Editing an antibody Fv against acyl carrier protein

The target is a bacterial acyl carrier protein: MVFEKVVKIIAEQLGVEDIASIKKETSLINDLEADSLDAVEIIMAIEDEFDVEIPDDEAEHFKNIGDIVTFVEKNL

The starting Fv, numbered sequentially along each chain: VH: EVQLVESGGGLVQPKGSLKLSCAASGFKFGFKMMNWVRQAPGKGLEWVARINIKVKNYVTYYADSVKDRFTISRDDSQSMLYLQMNNLKTEDTAMYYCVRGFSGYWGQGTSVTVSS VL: DIQMTQSPASLSASVGETVTITCRASGNIRNRLAWFQQKQGKSPQLLVYNAHKLLDGVPSRFSGSGSGTQYSLKINSLQPEDFGSYYCQHLPIGPSTFGGGTKLEIK

This is the structural model for those sequences.
């Protein structure tokens, strides 16, 4: 549920057509070639979707999509 | 490389109309919110309008100063952003910038002068 | 809508000095704030996003701070190329607002 919604947001923001290629270990920067502003936009869209706050210092340590999903799940 | 190129500025009389365009390239235009920001000569920056993406039903937002006179729109197939400006006032005289997302990428601007 | 009060409106300083520019929001903006530099005749350039995050390529003498309703941009060891205008911007999903700007002049 959380993973699928997060992947949908990322795919929409970055224009990824093959949603199935996006995994928990996928990196926004390294695998999907997002720049730092893309990452900010994605985090804000995720905060809006789930009505959660993701502090900047937590977001800085996210290495992959799995880290994002884990944080969101923990804070629902 | 992200590029945003505005056009359509010029001299127009009060109560006239003008349509600005912004040609976007170097990114997937249909997946990014887009904005217009303006700057009157010698003055500060003023956000004008924003339009969201298709999956958000192209929801629009406007500054109070332009509400009901300006219409932001987009054509994702052509990677174009537009600003239709109606019932123009001398206060609308400004450089108008096309801006992607949360203001990280700006065009060079197009100049609009509203004068008798 | 959130109103952004930026101060000072103008500031004159010497090379090597440290200067601070502030923005106060009319309500909590949750660090959804960016800082911009604008050189005369040019488009604004992003310096800081999310109140604290320095954009890659921006000199480390720039820093952003604050939370809630009070935010600041600090420029350590001011350089000649730092003169120009500075703006803060509140960046929500909905309507956005800029601070009134600060003109920084180098003595």
């Amino acid at each position: 549920m959380v993973f699928e919604k997060v992947v949908k947001i990322i795919a929409e923001q970055l224009g990824v057509e093959d949603i199935a290629s996006i995994k928990k270990e996928t990196s926004l920067i390294n695998d999907l070639e997002a720049d730092s502003l893309d990452a900010v936009e994605i985090i804000m869209a995720i905060e809006d979707e789930f009505d959660v706050e993701i502090p900047d210092d937590e977001a800085e340590h996210f290495k992959n999509i799995g880290d994002i999903v884990t944080f969101v799940e923990k804070n629902l | 490389e992200v590029q945003l190129v505005e056009s359509g500025g010029g001299l127009v009389q009060p109560k006239g109309s003008l349509k600005l365009s912004c040609a976007a390239s170097g990114f997937k235009f249909g997946f990014k919110m887009m904005n217009w920001v303006r700057q009157a000569p010698g003055k500060g920056l003023e956000w004008v309008a924003r339009i969201n993406i298709k999956v958000k039903n192209y929801v629009t937002y406007y500054a109070d100063s332009v509400k009901d006179r300006f219409t932001i729109s987009r054509d994702d197939s052509q990677s174009m952003l537009y600003l239709q400006m109606n019932n123009l006032k001398t206060e609308d005289t400004a450089m108008y910038y096309c801006v992607r997302g949360f203001s990280g990428y700006w065009g060079q601007g197009t100049s609009v002068t509203v004068s008798s | 809508d959130i109103q952004m009060t930026q101060s000072p409106a103008s500031l004159s300083a010497s090379v090597g000095e440290t200067v601070t520019i502030t923005c106060r929001a009319s309500g909590n903006i949750r660090n959804r704030l960016a800082w911009f530099q604008q050189k005369q005749g040019k488009s604004p350039q992003l310096l800081v996003y999310n109140a604290h995050k320095l954009l890659d390529g921006v000199p480390s003498r720039f820093s952003g701070s604050g939370s809630g309703t009070q935010y600041s941009l600090k420029i350590n060891s001011l350089q000649p190329e730092d003169f120009g205008s500075y703006y803060c911007q509140h960046l929500p999903i909905g309507p956005s607002t800029f601070g009134g700007g600060t003109k920084l002049e180098i003595k």

All structures and outcomes here are computed predictions, and none has been checked at the bench.

1. Bottom line on light-chain K53N: predicted binding was essentially unaffected. Lys53, in CDR-L2, had lain against target Glu60 and formed a salt bridge with it, while the shorter, neutral Asn made no lasting contact. That charge pair apparently contributed little, and the starting sequence remained the working design.

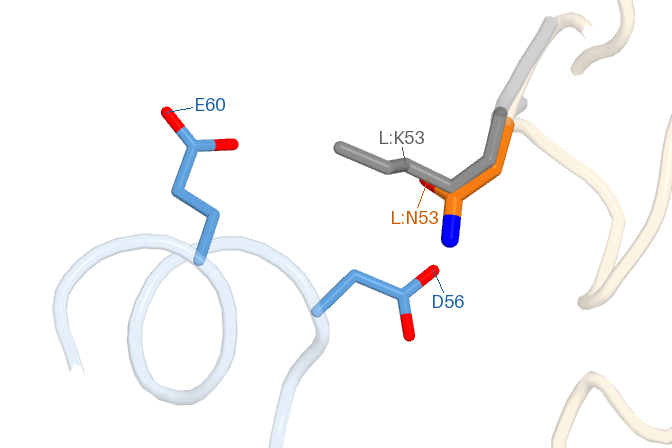
Light-chain K53N near target Asp56 and Glu60, with the old side chain gray, the new one orange and target residues blue. Here and below, any dashes link polar atoms that lie close in one sampled model; some don't hold up in repeat predictions, and the text doesn't count them.

2. Heavy-chain V55A seemed to enhance affinity in the model and was carried forward. Val55 in CDR-H2 had packed against Glu12 on a target helix, which Ala only grazed. Elsewhere, light-chain Arg32 gained a salt bridge to target Asp56. Removing a branched side chain may have let the Fv settle more comfortably.

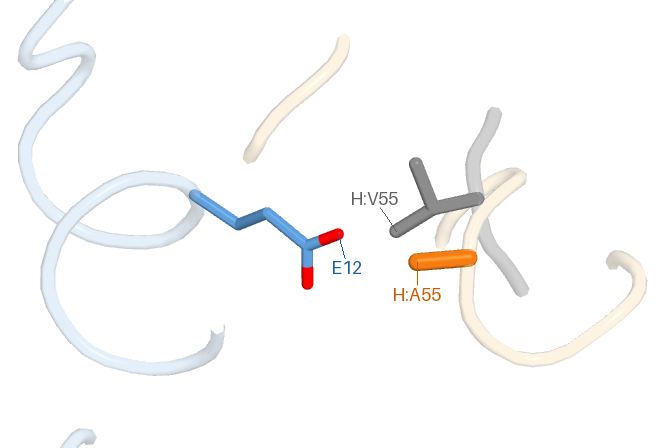
Heavy-chain V55A beside target Glu12.

3. Heavy-chain F31P + light-chain Y49E weakened predicted binding and was dropped. In CDR-H1, Pro31 touched target Glu12 and Gln13, where Phe had covered Glu12 and Gly15. At framework position 49, Glu kept Tyr's hydrogen bond to target Ser36 and its contact with Leu37, but lost Val40. Light-chain Leu46 and Lys53 also lost their packing on target Leu37 and Glu60, respectively. A carboxylate probably suits this hydrophobic patch on an acidic protein poorly, though the proline could share the blame.

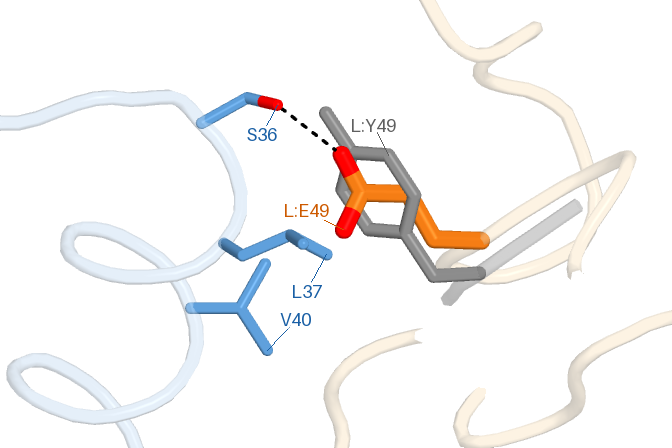
Light-chain Y49E with target Ser36, Leu37 and Val40.

4. Next to the working design, the light-chain N31S mutant was predicted to bind about equally well, and it was not kept. Asn31 in CDR-L1 had hydrogen-bonded to target Asp56, which Ser scarcely reached. Salt bridges also disappeared from light-chain Arg32 to target Asp56, and from heavy-chain Lys56 to target Asp48 and Glu49. The contacts do not explain why these losses cost so little.

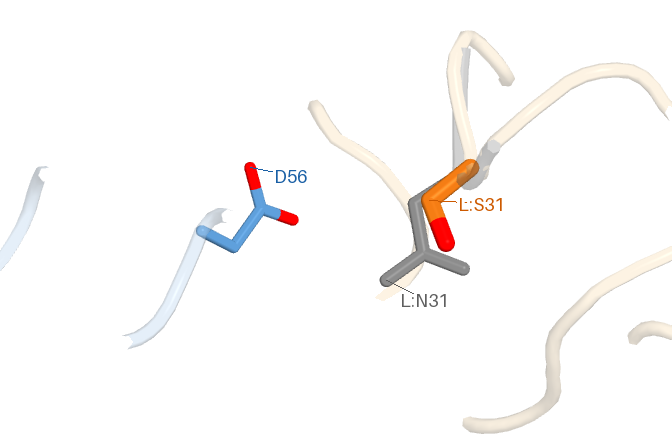
Light-chain N31S near target Asp56.

5. The heavy-chain F31H mutant bound more strongly in the model and became the working design. His preserved Phe's packing on target Glu12 and Gly15 and added a hydrogen bond to the Glu12 backbone. The likely advantage is that imidazole offers both a flat ring and a donor for an exposed carbonyl.

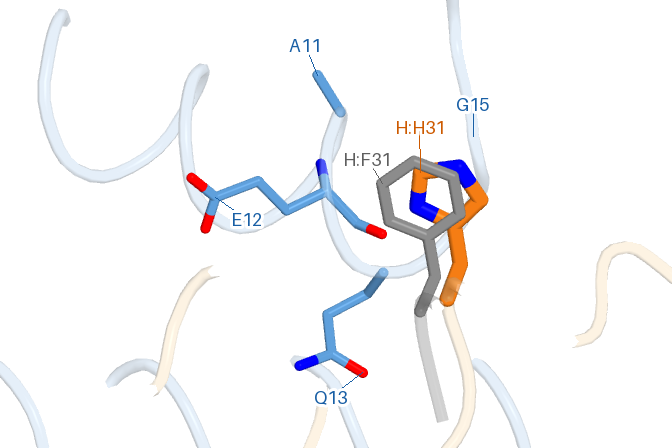
Heavy-chain F31H with target Ala11, Glu12, Gln13 and Gly15.

6. Bottom line on heavy-chain G104F + light-chain R32G: far poorer predicted binding, so the pair was discarded. Arg32 in CDR-L1 had rested on target Met44 and formed salt bridges with Glu47 and Asp56, while Gly104 in CDR-H3 had just brushed target Leu37. The mutant could not be placed reliably on the target, so its contacts are unknown. Losing Arg's charge and reach, crowding CDR-H3 with a ring, or both could be responsible.

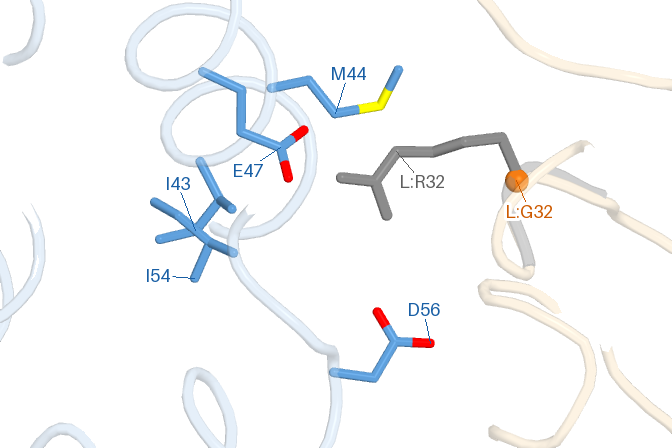
Light-chain R32G, overlaid on the earlier design's pose, with target Ile43, Met44, Glu47, Ile54 and Asp56.

7. Heavy-chain A55V + light-chain H52M seemed to diminish modelled affinity and was not adopted. Ala55 by now packed on target Glu12, and Val did the same. His52 in CDR-L2 had lightly touched target Asp56 and Glu60, whereas Met found no stable partner. The result agreed with the earlier preference for Ala over Val, although Met's share could not be separated.

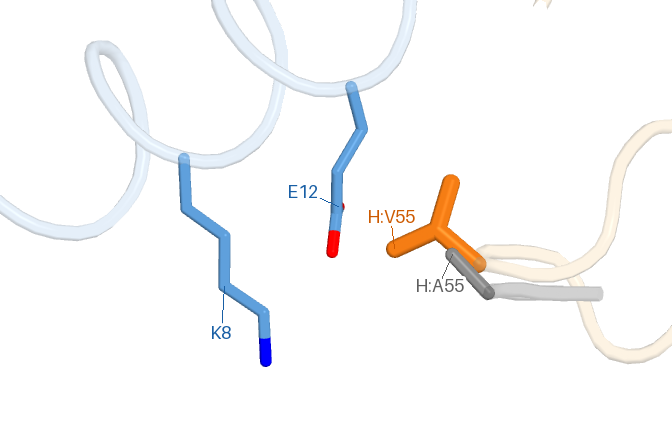
Heavy-chain A55V with target Lys8 and Glu12.

8. Heavy-chain A55P left predicted binding about unchanged, and Ala stayed. Pro packed on target Glu12 just as Ala had. Since its compact ring was tolerated, Val's drawback may have been its branched shape more than its size.

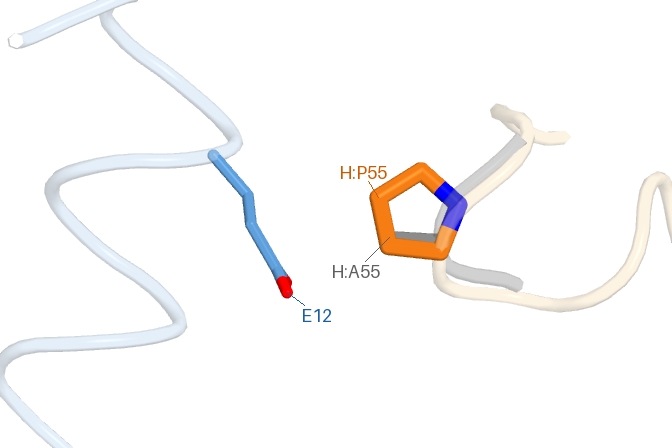
Heavy-chain A55P beside target Glu12.

9. Next to the working design, heavy-chain F102L + light-chain I93L was predicted to bind better, and both edits were carried forward. In CDR-H3, Leu102 retained Phe's backbone hydrogen bond to target Glu41 and its packing on Glu41 and Met44, and also reached Val40. In CDR-L3, Leu93 touched target Asp48 as well as the Met44 that Ile had contacted. Heavy-chain Met33 gained packing on target Glu41, while heavy-chain Lys56 lost its bridge to target Glu49. The leucines plausibly fitted this helix face more closely, but neither was tested alone.

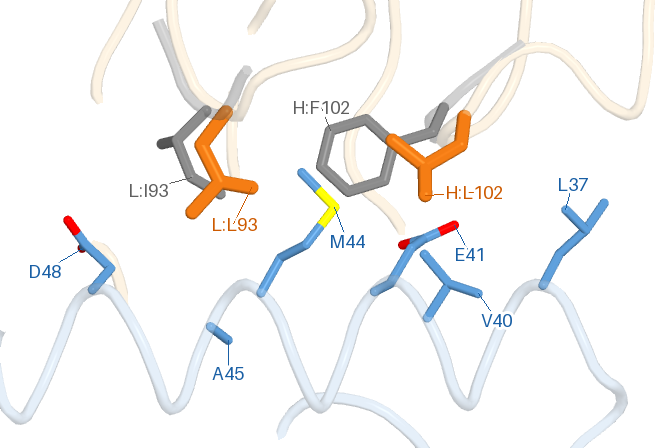
Heavy-chain F102L + light-chain I93L with target Leu37, Val40, Glu41, Met44, Ala45 and Asp48.

10. The heavy-chain K56R mutant was computed to bind about as strongly as the working design, which kept Lys. In CDR-H2, Arg bridged target Asp48 and Glu49, where Lys had reached only Asp48. Heavy-chain Ile53 came off target Glu12, and light-chain Asn31 and Arg32 lost target Asp56 while light-chain Lys53 picked it up. The gains and losses may simply have cancelled.

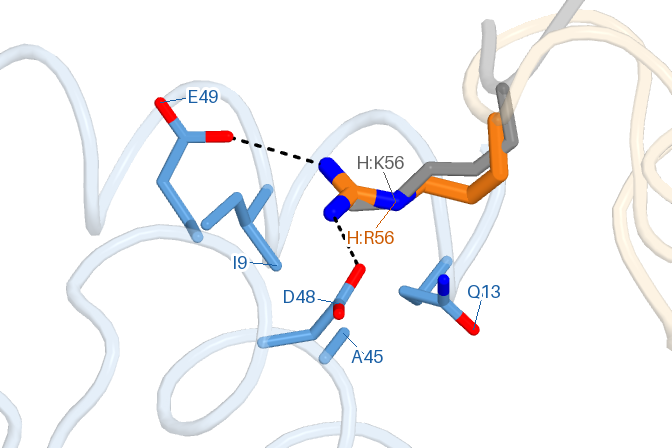
Heavy-chain K56R with target Ile9, Gln13, Ala45, Asp48 and Glu49.

11. Bottom line on heavy-chain G101S: no real change in predicted binding, so Gly was retained. Gly101 in CDR-H3 had hardly touched target Glu41, and Ser added a hydrogen bond to it. Such a bond may only repay the cost of stripping water from the two groups.

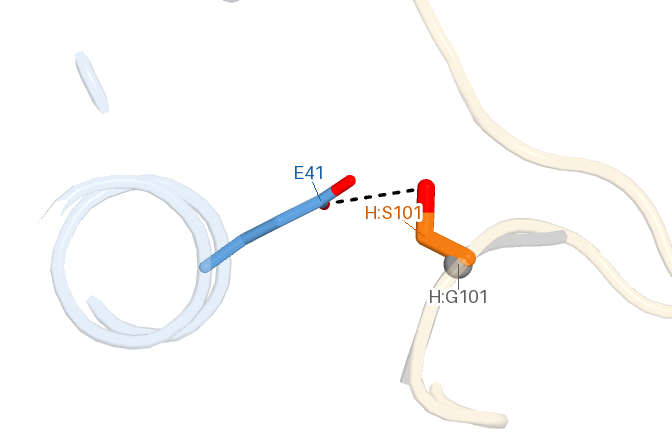
Heavy-chain G101S beside target Glu41.

12. Heavy-chain G30K + L102I seemed to leave modelled affinity intact and was not taken up. Neither Gly nor Lys at position 30 in CDR-H1 engaged the target consistently. Ile102 kept Leu's contacts and added target Leu37, suggesting that either aliphatic shape fits. Light-chain His52 gained a hydrogen bond to target Asp56 as light-chain Asn31 and Arg32 lost their links to it.

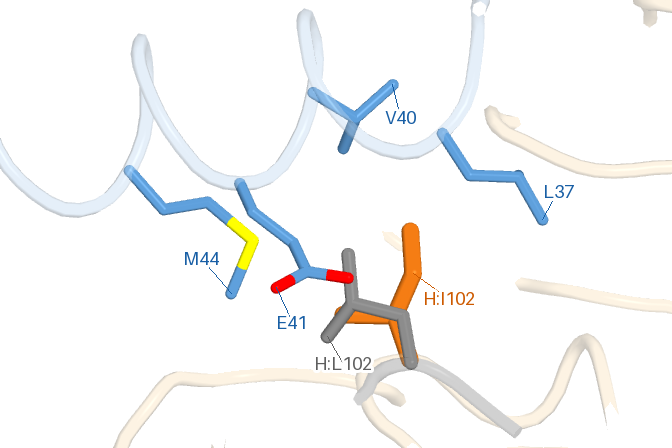
Heavy-chain L102I with target Leu37, Val40, Glu41 and Met44.

13. Light-chain H52K + K53H strengthened predicted binding, and the pair entered the working design. Lys52 formed salt bridges with target Asp57 and Glu60, where His had only skimmed Asp56 and Glu60. His53 packed on and hydrogen-bonded to target Asp56, replacing Lys's packing on Glu60. Light-chain Asn31 and Arg32 both let go of that aspartate. The swap probably aimed the positive charge better at this acidic helix, though the credit belongs to the pair.

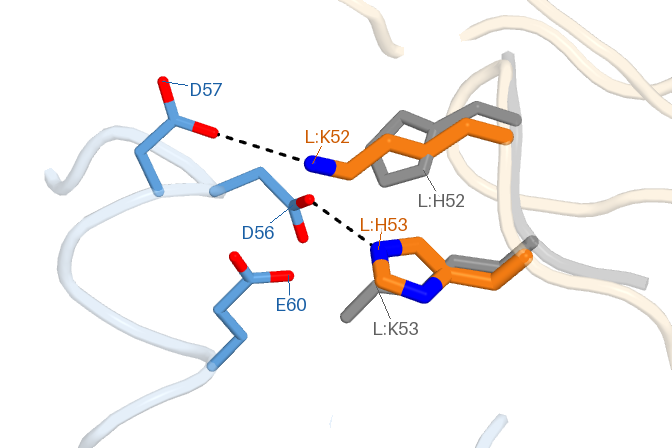
Light-chain H52K + K53H with target Asp56, Asp57 and Glu60.

14. Next to the working design, the heavy-chain G104I mutant was predicted to bind worse, and Gly stayed. Ile packed on target Leu37, which Gly had merely grazed, and heavy-chain Leu102 recovered a backbone hydrogen bond to target Glu41 that had lapsed. These gains do not explain the decline. CDR-H3 may need Gly's small size or backbone freedom here, which would also fit the mutant carrying G104F.

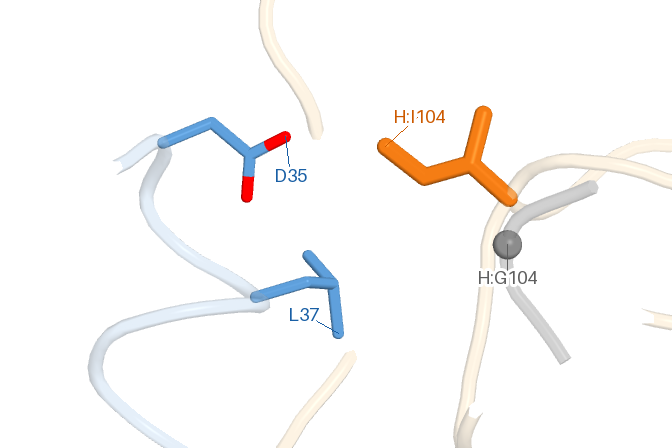
Heavy-chain G104I near target Asp35 and Leu37.

15. The light-chain Y49K + K52Q mutant bound far less strongly in the model and was set aside. Lys49 still touched target Ser36 and Leu37 but lacked Tyr's hydrogen bond to Ser36 and its packing on Val40. Neutral Gln52 lost the bridges to target Asp57 and Glu60, and light-chain His53 came off target Asp56. Heavy-chain Leu102 regained its backbone bond to target Glu41. Disturbing the hydrophobic patch and the acidic patch together probably caused the drop, in unknown proportions.

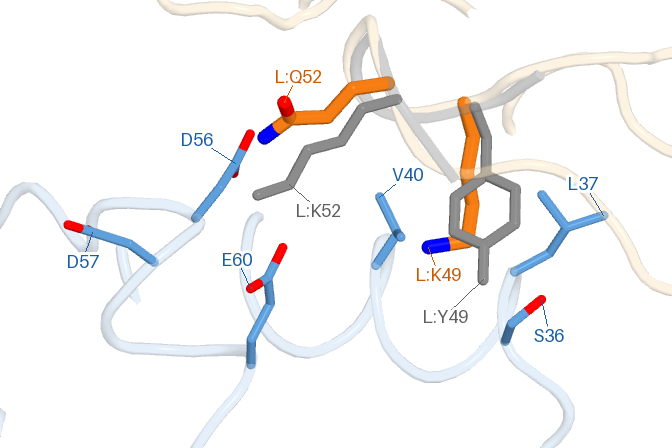
Light-chain Y49K + K52Q with target Ser36, Leu37, Val40, Asp56, Asp57 and Glu60.

The best design overall came from mutant 13 and carried heavy-chain F31H + V55A + F102L and light-chain H52K + K53H + I93L. It had a confidently modelled interface and was predicted to bind far better than the start.

Its sequence: VH: EVQLVESGGGLVQPKGSLKLSCAASGFKFGHKMMNWVRQAPGKGLEWVARINIKAKNYVTYYADSVKDRFTISRDDSQSMLYLQMNNLKTEDTAMYYCVRGLSGYWGQGTSVTVSS VL: DIQMTQSPASLSASVGETVTITCRASGNIRNRLAWFQQKQGKSPQLLVYNAKHLLDGVPSRFSGSGSGTQYSLKINSLQPEDFGSYYCQHLPLGPSTFGGGTKLEIK

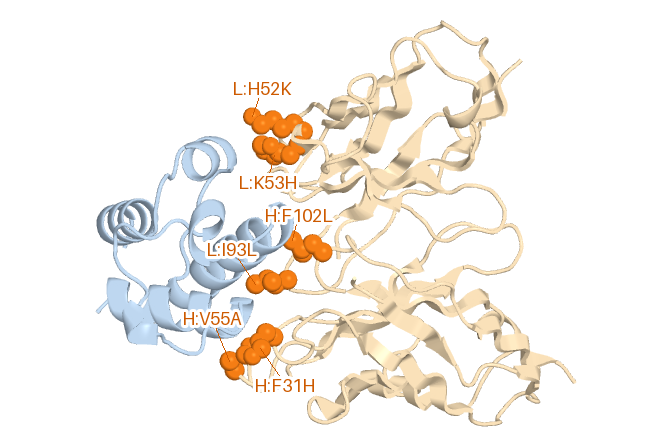
The whole final complex, with the target pale blue, the binder pale orange and side chains that differ from the start as orange spheres.

The predictions favor a binder that covers the target's hydrophobic helix face at Leu37, Val40 and Met44. That meant aliphatic side chains at heavy-chain 102 (Leu or Ile) and light-chain 93 (Leu), together with light-chain Leu46 and Tyr49, which also hydrogen-bonded to target Ser36. At target Glu12, they favor a ring that can hydrogen-bond at heavy-chain 31 and a compact Ala or Pro at heavy-chain 55.

The surrounding acids call for well-placed positive charges and donors. Light-chain Arg30 and Arg32 met target Glu47, light-chain Lys52 met target Asp57 and Glu60, and light-chain Asn50 and His53 met target Asp56. Heavy-chain Lys32 and Lys56 paired with target Asp38 and Asp48, respectively.

The predictions argue against bulk at heavy-chain 104 and Val at heavy-chain 55. Less certainly, because these edits came in pairs, they disfavor a charged replacement for light-chain Tyr49 and removal of the charge at light-chain 32 or 52. An extra hydrogen bond or salt bridge was not by itself enough to improve predicted binding.